Editing a minibinder against a transketolase C-terminal domain protein

The starting design is a 64-residue minibinder with two helices, set against a transketolase C-terminal domain-containing protein from a Verrucomicrobiota bacterium. All structures and binding changes here come from a computational model judging predicted interfaces, and none is measured.

Target sequence: MLLYSSKGMVEPPDEELLIPLGKADVKREGSDVSVICYAQTVPLALKVASQLEEEDISAEIVDLRSIKPLDEKAIFDSVAKTHRVVIVEQDHPFCGVGAEVCYRIQKNIFDALDAPIIRVSQEDVPMPYNERLEHAVLPNAEKLIAAVKQVCYA

Starting design: GPLSPEERERLKREAKRRLRELKALMFALHAKFAAGEGTPEEARRLKEYIAEAKEVREFLDALA

Computed backbone of the complex, before any changes:
Amino acid sequence: MLLYSSKGMVEPPDEELLIPLGKADVKREGSDVSVICYAQTVPLALKVASQLEEEDISAEIVDLRSIKPLDEKAIFDSVAKTHRVVIVEQDHPFCGVGAEVCYRIQKNIFDALDAPIIRVSQEDVPMPYNERLEHAVLPNAEKLIAAVKQVCYA
Amino acid sequence: GPLSPEERERLKREAKRRLRELKALMFALHAKFAAGEGTPEEARRLKEYIAEAKEVREFLDALA
Repeated sequence: MLLYSSKGMVEPPDEELLIPLGKADVKREGSDVSVICYAQTVPLALKVASQLEEEDISAEIVDLRSIKPLDEKAIFDSVAKTHRVVIVEQDHPFCGVGAEVCYRIQKNIFDALDAPIIRVSQEDVPMPYNERLEHAVLPNAEKLIAAVKQVCYA
Repeated sequence: GPLSPEERERLKREAKRRLRELKALMFALHAKFAAGEGTPEEARRLKEYIAEAKEVREFLDALA
């Protein structure tokens, strides 16, 4: 049971807590690319967006927040504005949320895209114990920056 | 004065046709770059197609 907006706040509310279930949150507005993320990849996407701004790439960061149901309106509104999409998730690539998002974009607003969608996900290998090898398996800033530049042709 | 309904619809059709052409051009070049085969000249051309697509979309929005 959600206790947030229905009961008032015990402590000052986080802005995210004021958004209803099933609604995405645009954490950063942008015009060149939509970076769709959720959970652990949101801080990564925000960090990368700041770096990309220094290279004149304006990234919109869309935090899905809830993946069931997906907020299709927020996704489609963002893609219709930016026309380029990268999806980043800390999960295996097969049958994940990213695949569902790709399908829905292709099904409903494919004409809005200037480039095929690029996904950045966890490599499909066993997670290593070594920190440097773990970094190579997980989504990271270098991979996300490369994906954004590829979809924007920067 | 405002465009006639017939002229407005004609211009919309022409703009949509161009946008479909631009999308096909952009996707073909993306496939080439994904295969590691694009050239700097083709990258510049792709950016030009992106810019034109933006202009065509703005034109369509103005006709809405």

The binder's first helix lies along the target stretch from Phe110 to Pro116. Its Lys23 hydrogen-bonds to the backbone of target Phe110 and Leu113, Met26 meets Asp114, Phe27 spans the stretch, and His30 rests on Pro116. From the second helix, Leu46, Lys47 and Ile50 gather around target Tyr153, while Arg57 hydrogen-bonds to His83 and forms a salt bridge with Asp114.

Edits are always to the binder, and residues numbered above 64 always belong to the target. Each variant is compared with the parent sequence, the best design so far, which is initially the starting design.

1. Problem: Is predicted binding lost with Lys23 to Asp, Phe27 to Tyr, Ala34 to Tyr and Lys47 to Gln? Solution: Yes, it declines sharply. The model cannot place this variant reliably, so its new contacts are unknown. Aspartate cannot donate the hydrogen bonds that Lys23 gives the target backbone, which may matter, but the blame cannot be divided among the edits.

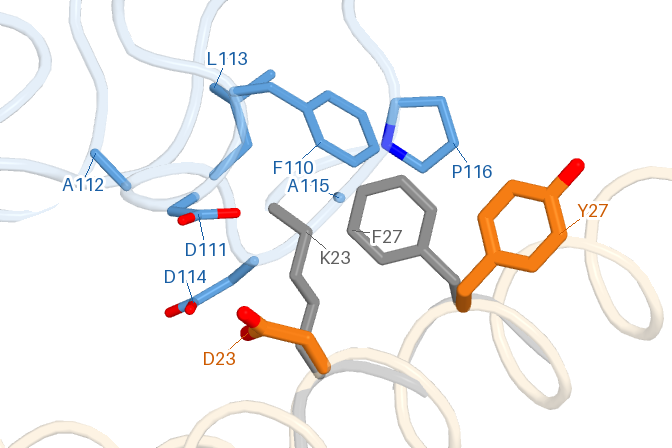
Phe27 to Tyr and Lys23 to Asp, laid onto the parent's pose beside target Phe110 to Pro116, with old side chains gray, new ones orange and target residues blue. These views use one predicted model apiece and draw its polar contacts as dashes; the description keeps to bonds found in a majority of the models.

2. Problem: Do Phe27 to Val, His30 to Thr, Ala34 to Lys and Leu46 to Arg bring about stronger predicted binding than the parent's? Solution: No, it weakens greatly, and no dependable pose emerges. Valine and threonine may be too short to cover the surface around target Pro116 as the old rings do, though neither is tested alone.

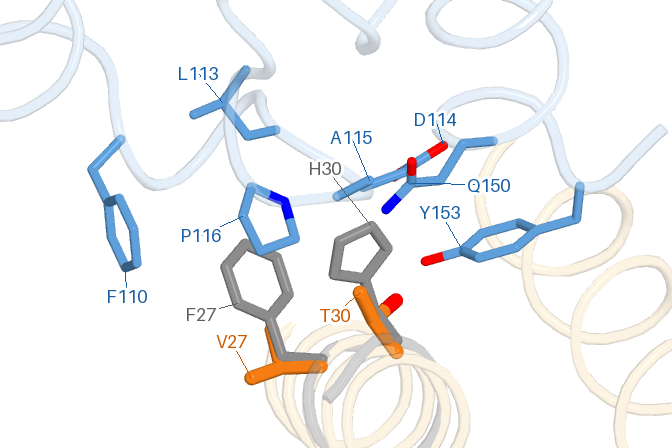
Phe27 to Val and His30 to Thr, laid onto the parent's pose near target Phe110, Pro116 and Gln150.

3. Problem: What is the expected affinity change for the Phe27 to His variant? Solution: A large decrease, with the binder's placement uncertain. In the parent, Phe27 lies against target Phe110, Leu113, Asp114, Ala115 and Pro116. Histidine keeps a ring, but a smaller, more polar one, which probably suits this mostly nonpolar patch poorly.

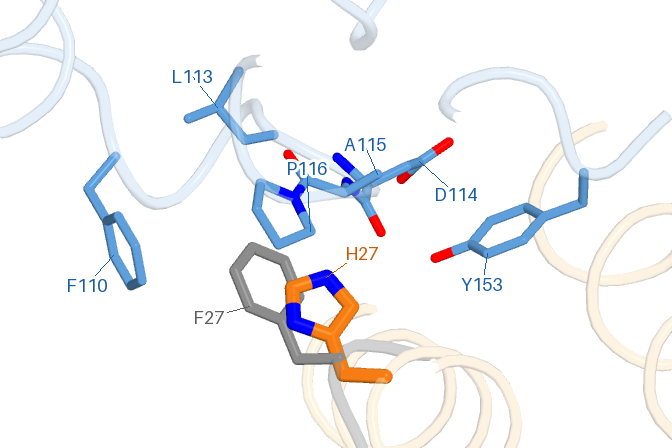
Phe27 to His, with target Phe110 and Leu113 to Pro116.

4. Problem: Is modelled binding lost with Met26 to Phe? Solution: Yes, it falls steeply, and the model settles on no convincing arrangement. Met26 lies against target Asp114 in the parent, and a broad, rigid ring may not fit where that flexible chain does.

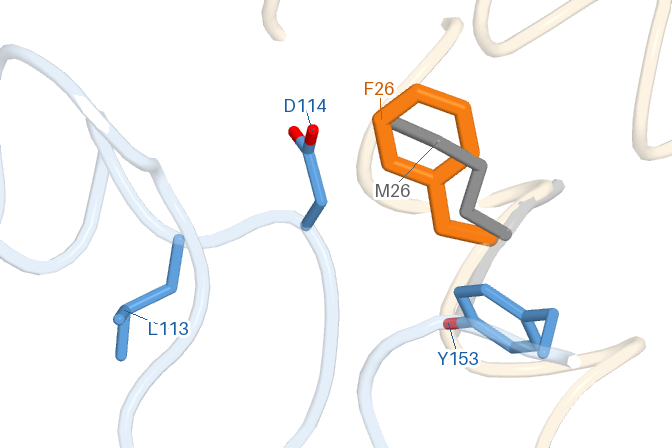
Met26 to Phe, with target Leu113, Asp114 and Tyr153.

5. Problem: Do Phe27 to Arg, His30 to Gln, Ala34 to Met and Leu46 to Ile strengthen predicted binding? Solution: No, it weakens, and again the pose is unreliable. Putting a charge on Phe27's largely nonpolar site is a plausible cause, but the other edits may contribute.

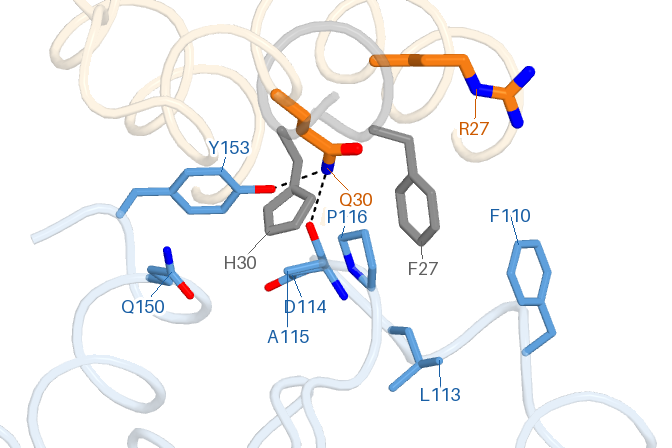
His30 to Gln and Phe27 to Arg, near target Phe110, Pro116 and Gln150.

6. Problem: What affinity change is expected from Lys23 to Glu, Phe27 to Trp, Ala34 to Glu and Ile50 to Phe? Solution: A large decrease, with no trustworthy complex to inspect. Glu23 would bring a negative charge near target Asp111 and Asp114, and the larger rings at 27 and 50 could crowd the interface. Any of these might be responsible.

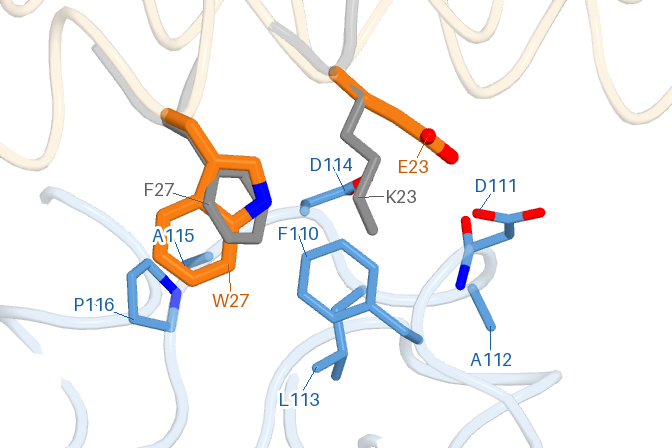
Phe27 to Trp and Lys23 to Glu, laid onto the parent's pose beside target Phe110 to Pro116.

7. Problem: Is predicted binding lost with Ala53 to Leu? Solution: No, it is preserved. Alanine in the second helix only grazes target Asp114, while leucine settles against it. Binder Met26 also reaches Tyr153, and His30 hydrogen-bonds to the backbone of Gln150. These added contacts bring no clear advantage, so the parent sequence stays.

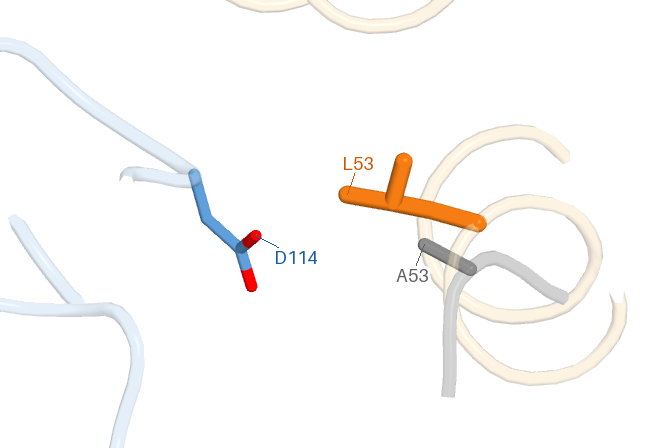
Ala53 to Leu, with target Asp114.

8. Problem: Does Glu42 to Asp bring about stronger predicted binding than the parent's? Solution: Yes, stronger binding results. Neither acid keeps a lasting hold on the target from this spot in the second helix, although binder Phe33 and Leu46 now meet the target's last residue, Ala154. The effect seems indirect, and the contacts do not reveal its cause. This variant becomes the parent sequence.

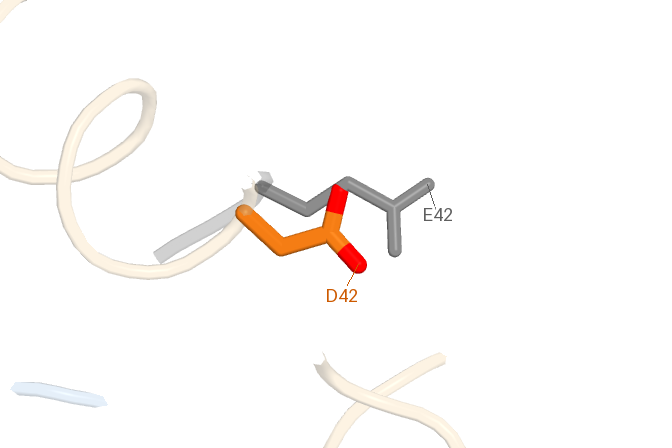
Glu42 to Asp, with no target residue near enough to be drawn.

9. Problem: What affinity change is expected from Leu46 to Val, Ala53 to Leu and Arg57 to Gln? Solution: A large decrease, and the pose is in doubt. Leu53 is harmless alone in the earlier parent, so suspicion falls on the other edits. Valine may fall short of target Ala154, and neutral glutamine cannot keep Arg57's salt bridge with Asp114.

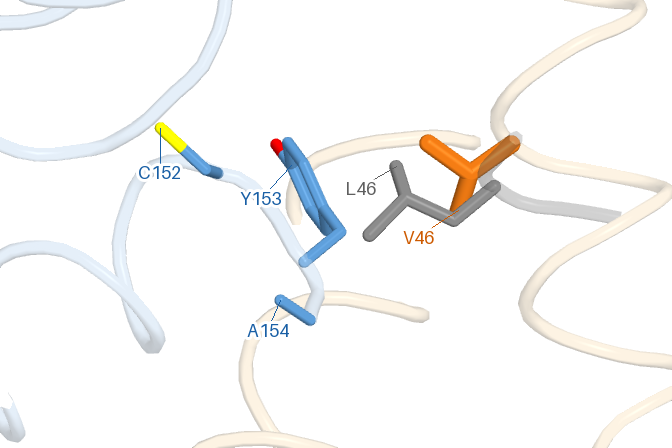
Leu46 to Val, with target Cys152, Tyr153 and Ala154.

10. Problem: Is predicted binding lost with Lys23 to Gln, His30 to Phe and Lys54 to Arg? Solution: No, it is gained. Gln23 keeps the hydrogen bonds to the backbone of target Phe110 and Leu113, so these need no positive charge. Phe30 gives up histidine's bond to the Gln150 backbone and its contact with Ala154, but retains Ala115, Pro116 and Val151 and now lies against Ile118, Gln150 and Tyr153. Position 54 has no stable contact before or after. Fuller nonpolar coverage may explain the gain, though no edit is isolated, and all three carry forward.

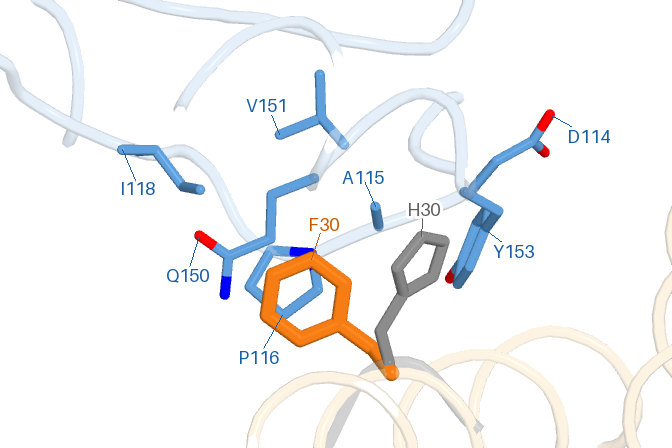
His30 to Phe, with target Ala115, Pro116, Ile118, Gln150, Val151 and Tyr153.

11. Problem: Do Met26 to Leu, Phe27 to Gln, Ala34 to Glu and Leu46 to Lys strengthen modelled binding? Solution: No, it weakens greatly, leaving no credible pose. The edits disturb the parent's contacts with target Asp114, Tyr153 and the patch under Phe27 all at once. Losing that ring is a likely contributor.

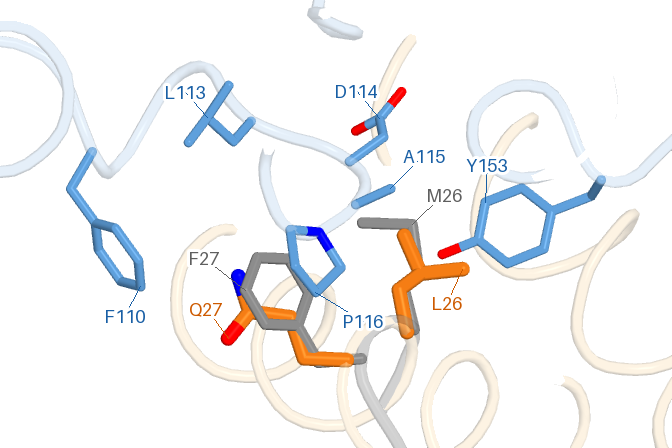
Phe27 to Gln and Met26 to Leu, near target Phe110, Asp114, Pro116 and Tyr153.

12. Problem: What affinity change is expected from Phe33 to His, Gly38 to Ala and Leu46 to Asn? Solution: An increase. Like phenylalanine, His33 touches target Tyr153, but it also meets Gln150 and Ala154 and hydrogen-bonds to the Ala154 backbone. A polar ring may suit the target's chain end, although the credit is shared. Asn46 keeps leucine's contact with Tyr153, and loop position 38 stays clear of the target. This is the new parent sequence.

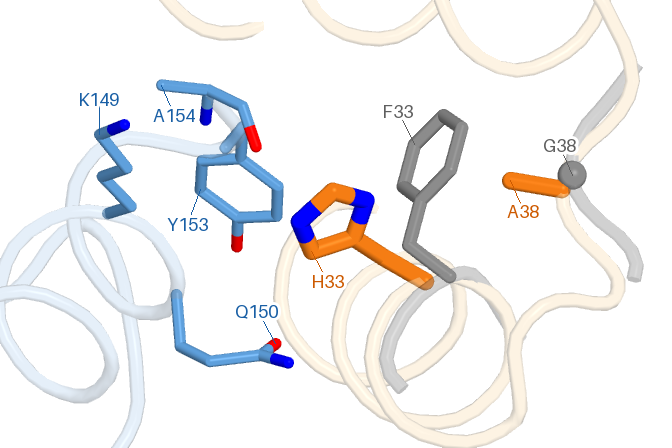
Phe33 to His and Gly38 to Ala, with target Lys149, Gln150, Tyr153 and Ala154.

13. Problem: Is predicted binding lost with Arg17 to Val, Leu25 to Arg, Ala34 to Arg and Ile50 to Val? Solution: No, it improves. Positions 17 and 25 do not engage the target either way. Where alanine just brushes target Gln150, Arg34 lies against it and hydrogen-bonds to it through the binder's backbone. The shorter Val50 leaves Tyr153 and only skims Arg84 and Asp114. Tyr153 trades binder Phe30 for Leu29 and Ala38, and its hydrogen bond moves from the Met26 backbone to that of Leu29. This rearrangement may seat the tyrosine better, and all four edits are kept.

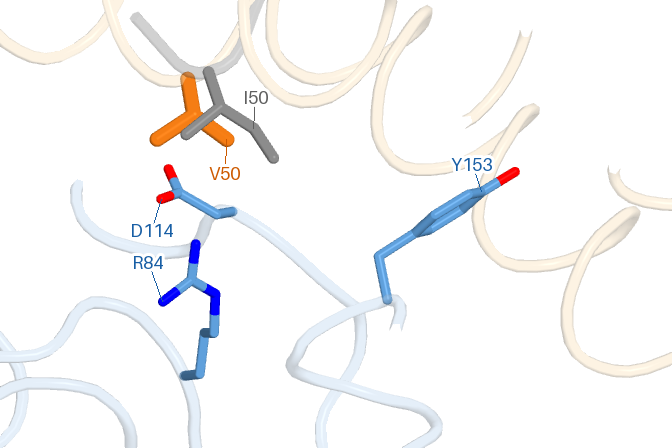
Ile50 to Val, with target Arg84, Asp114 and Tyr153.

14. Problem: Do Leu19 to Ala, Gln23 to Ile, His33 to Phe and Arg34 to His bring about stronger predicted binding? Solution: No, it weakens. Ala19 no longer reaches target Asp111. Ile23 touches Phe110 and Asp111 but cannot make glutamine's hydrogen bonds, and Phe33 loses both Gln150 and the bond to Ala154. His34 still hydrogen-bonds to Gln150, while Tyr153 returns to binder Met26 and Phe30. The missing bonds to the target backbone probably account for part of the decline.

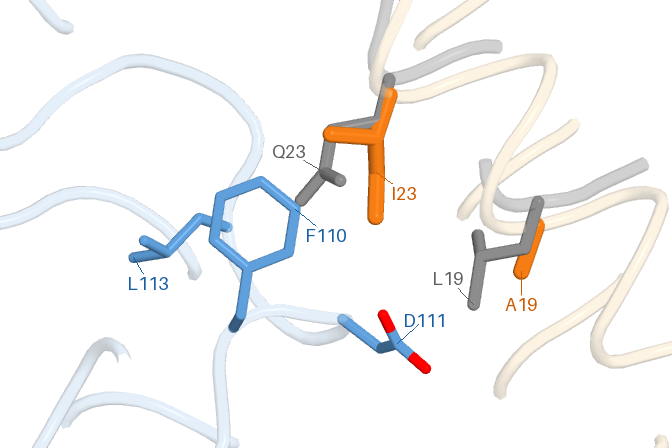
Gln23 to Ile and Leu19 to Ala, with target Phe110, Asp111 and Leu113.

15. Problem: What is the expected affinity change for the Phe27 to Gln variant? Solution: A large decrease. Gln27 gains a hydrogen bond to the backbone of target Leu113 and still touches Asp114 and Ala115, but it loses Phe110 and Pro116. Binder Gln23 also leaves Phe110, bonding to Asp111 and Asp114 instead. New polar contacts apparently cannot repay the loss of the ring's broad nonpolar face.

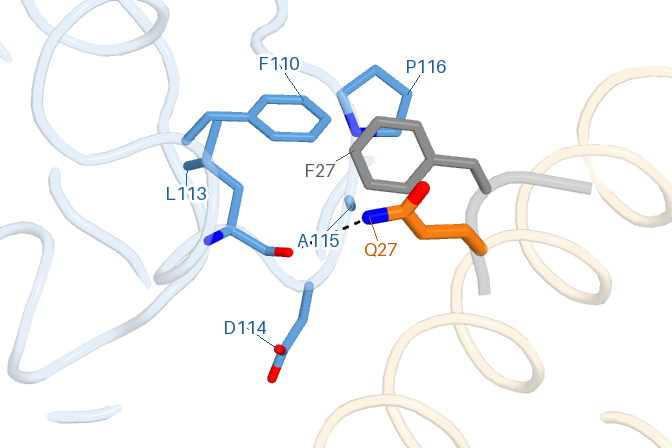
Phe27 to Gln, with target Phe110 and Leu113 to Pro116.

16. Problem: Is modelled binding lost with Phe30 to Leu? Solution: Yes, it declines. Leucine keeps target Ala115 and Val151 and picks up Tyr153, but lets go of Pro116, Ile118 and Gln150. Binder Leu29 also parts from Tyr153, and His33 from Gln150. Being nonpolar seems insufficient here without the ring's size and shape.

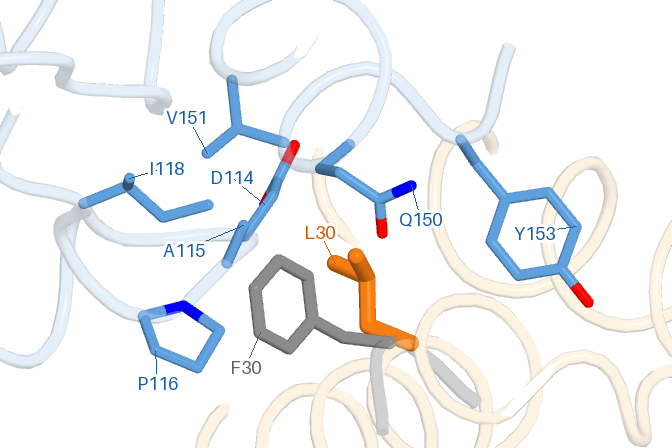
Phe30 to Leu, with target Ala115, Pro116, Ile118, Gln150, Val151 and Tyr153.

17. Problem: Do Phe27 to Tyr, Leu29 to Val and Val50 to Glu strengthen predicted binding? Solution: No, it weakens greatly. Tyr27 holds target Asp114, Ala115 and Pro116 but loses Phe110 and Leu113, perhaps because its hydroxyl displaces the ring. Val29 touches Tyr153 without the backbone hydrogen bond. Glu50 forms a new salt bridge with Arg84, which does not rescue the combination.

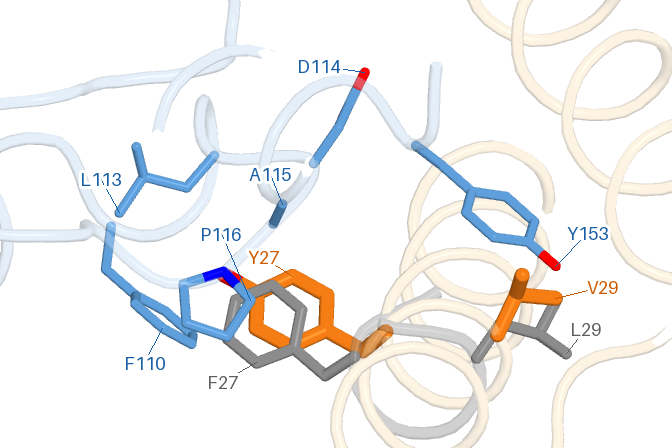
Phe27 to Tyr and Leu29 to Val, near target Phe110, Leu113, Pro116 and Tyr153.

18. Problem: What is the expected affinity change for the Arg20 to Gln variant? Solution: None to speak of. Arg20, in the first helix, forms a salt bridge with target Asp111, while glutamine makes no lasting contact. The pair may be worth little because water competes for both charges. The parent sequence keeps its arginine.

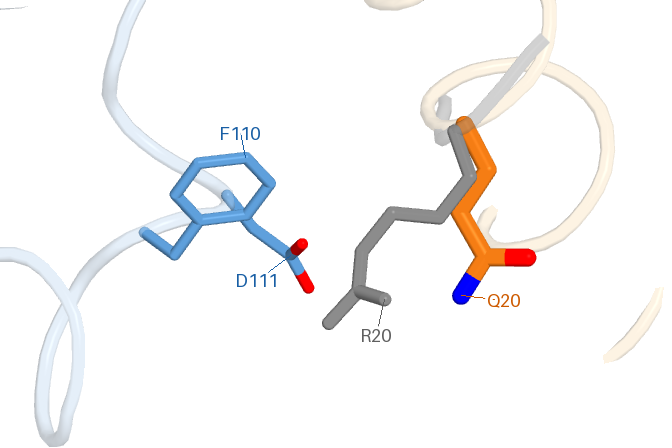
Arg20 to Gln, with target Phe110 and Asp111.

19. Problem: Is predicted binding lost with Arg20 to Tyr, Leu29 to Arg and Arg57 to Lys? Solution: Yes, it drops sharply. Tyr20 touches target Asp111 without the salt bridge, which already appears dispensable. Arg29 hardly reaches Tyr153, which also loses binder Ala38 and Ala43. Lys57 keeps the charge yet gives up Arg57's salt bridge with Asp114 and its hydrogen bonds to His83 and the backbone of Asp111 and Ala112. Arginine's forked tip can probably serve more partners than lysine's amine, though the edit at 29 may share the blame.

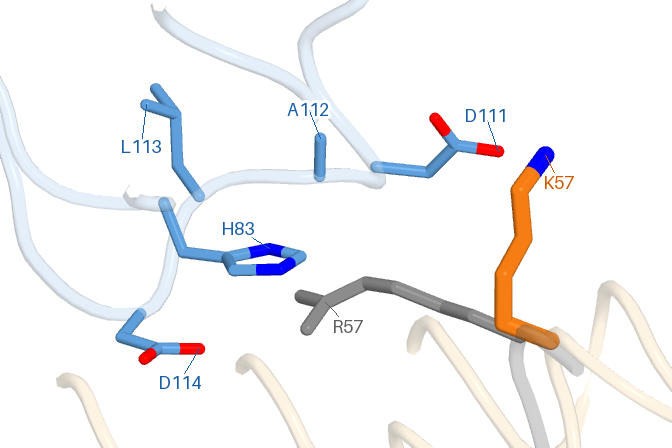
Arg57 to Lys, with target His83 and Asp111 to Asp114.

The best design is variant 13, which accumulates the edits of variants 8, 10, 12 and 13. It is predicted to bind far better than the starting design, and the model is confident of its interface.

Final design: GPLSPEERERLKREAKVRLRELQARMFALFAKHRAGEATPEDARRNKEYVAEAREVREFLDALA

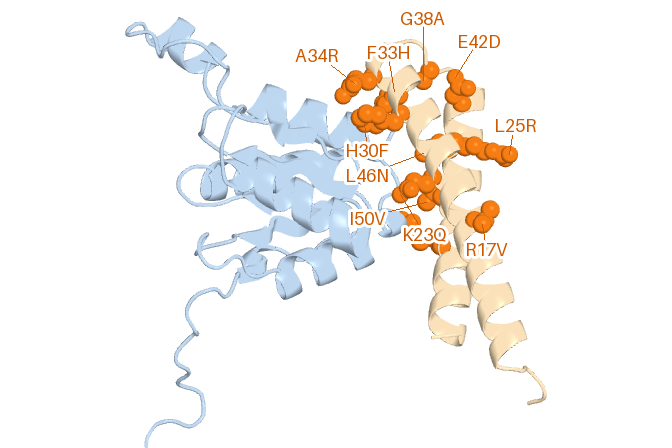
The whole final complex, with the target pale blue, the binder pale orange and side chains that differ from the start as orange spheres.

What does this target want from a binder? The predictions favor phenylalanine at binder positions 27 and 30, covering the largely nonpolar surface formed by target Phe110, Leu113, Ala115, Pro116, Ile118 and Val151. Every variant that replaces Phe27 fares worse, and single edits support both rings, as well as methionine over phenylalanine at 26.

Around this core, with evidence from combined edits, the predictions favor side chains that bond to the target backbone: a donor such as glutamine or lysine at 23, histidine at 33, and arginine at 57, which also pairs with Asp114. In the final model, Arg54 joins that pairing despite lying near the like charge of target Arg84. Arg34 rests against Gln150, and binder Leu29, His33, Ala38, Asp42, Ala43 and Asn46 surround Tyr153.

The predictions argue against polar or smaller replacements for the central rings and, less certainly, against acidic or nonpolar residues at 23 and any replacement of Arg57. They also discourage chasing contacts for their own sake, since adding Leu53 or removing the Arg20 salt bridge leaves expected binding about the same.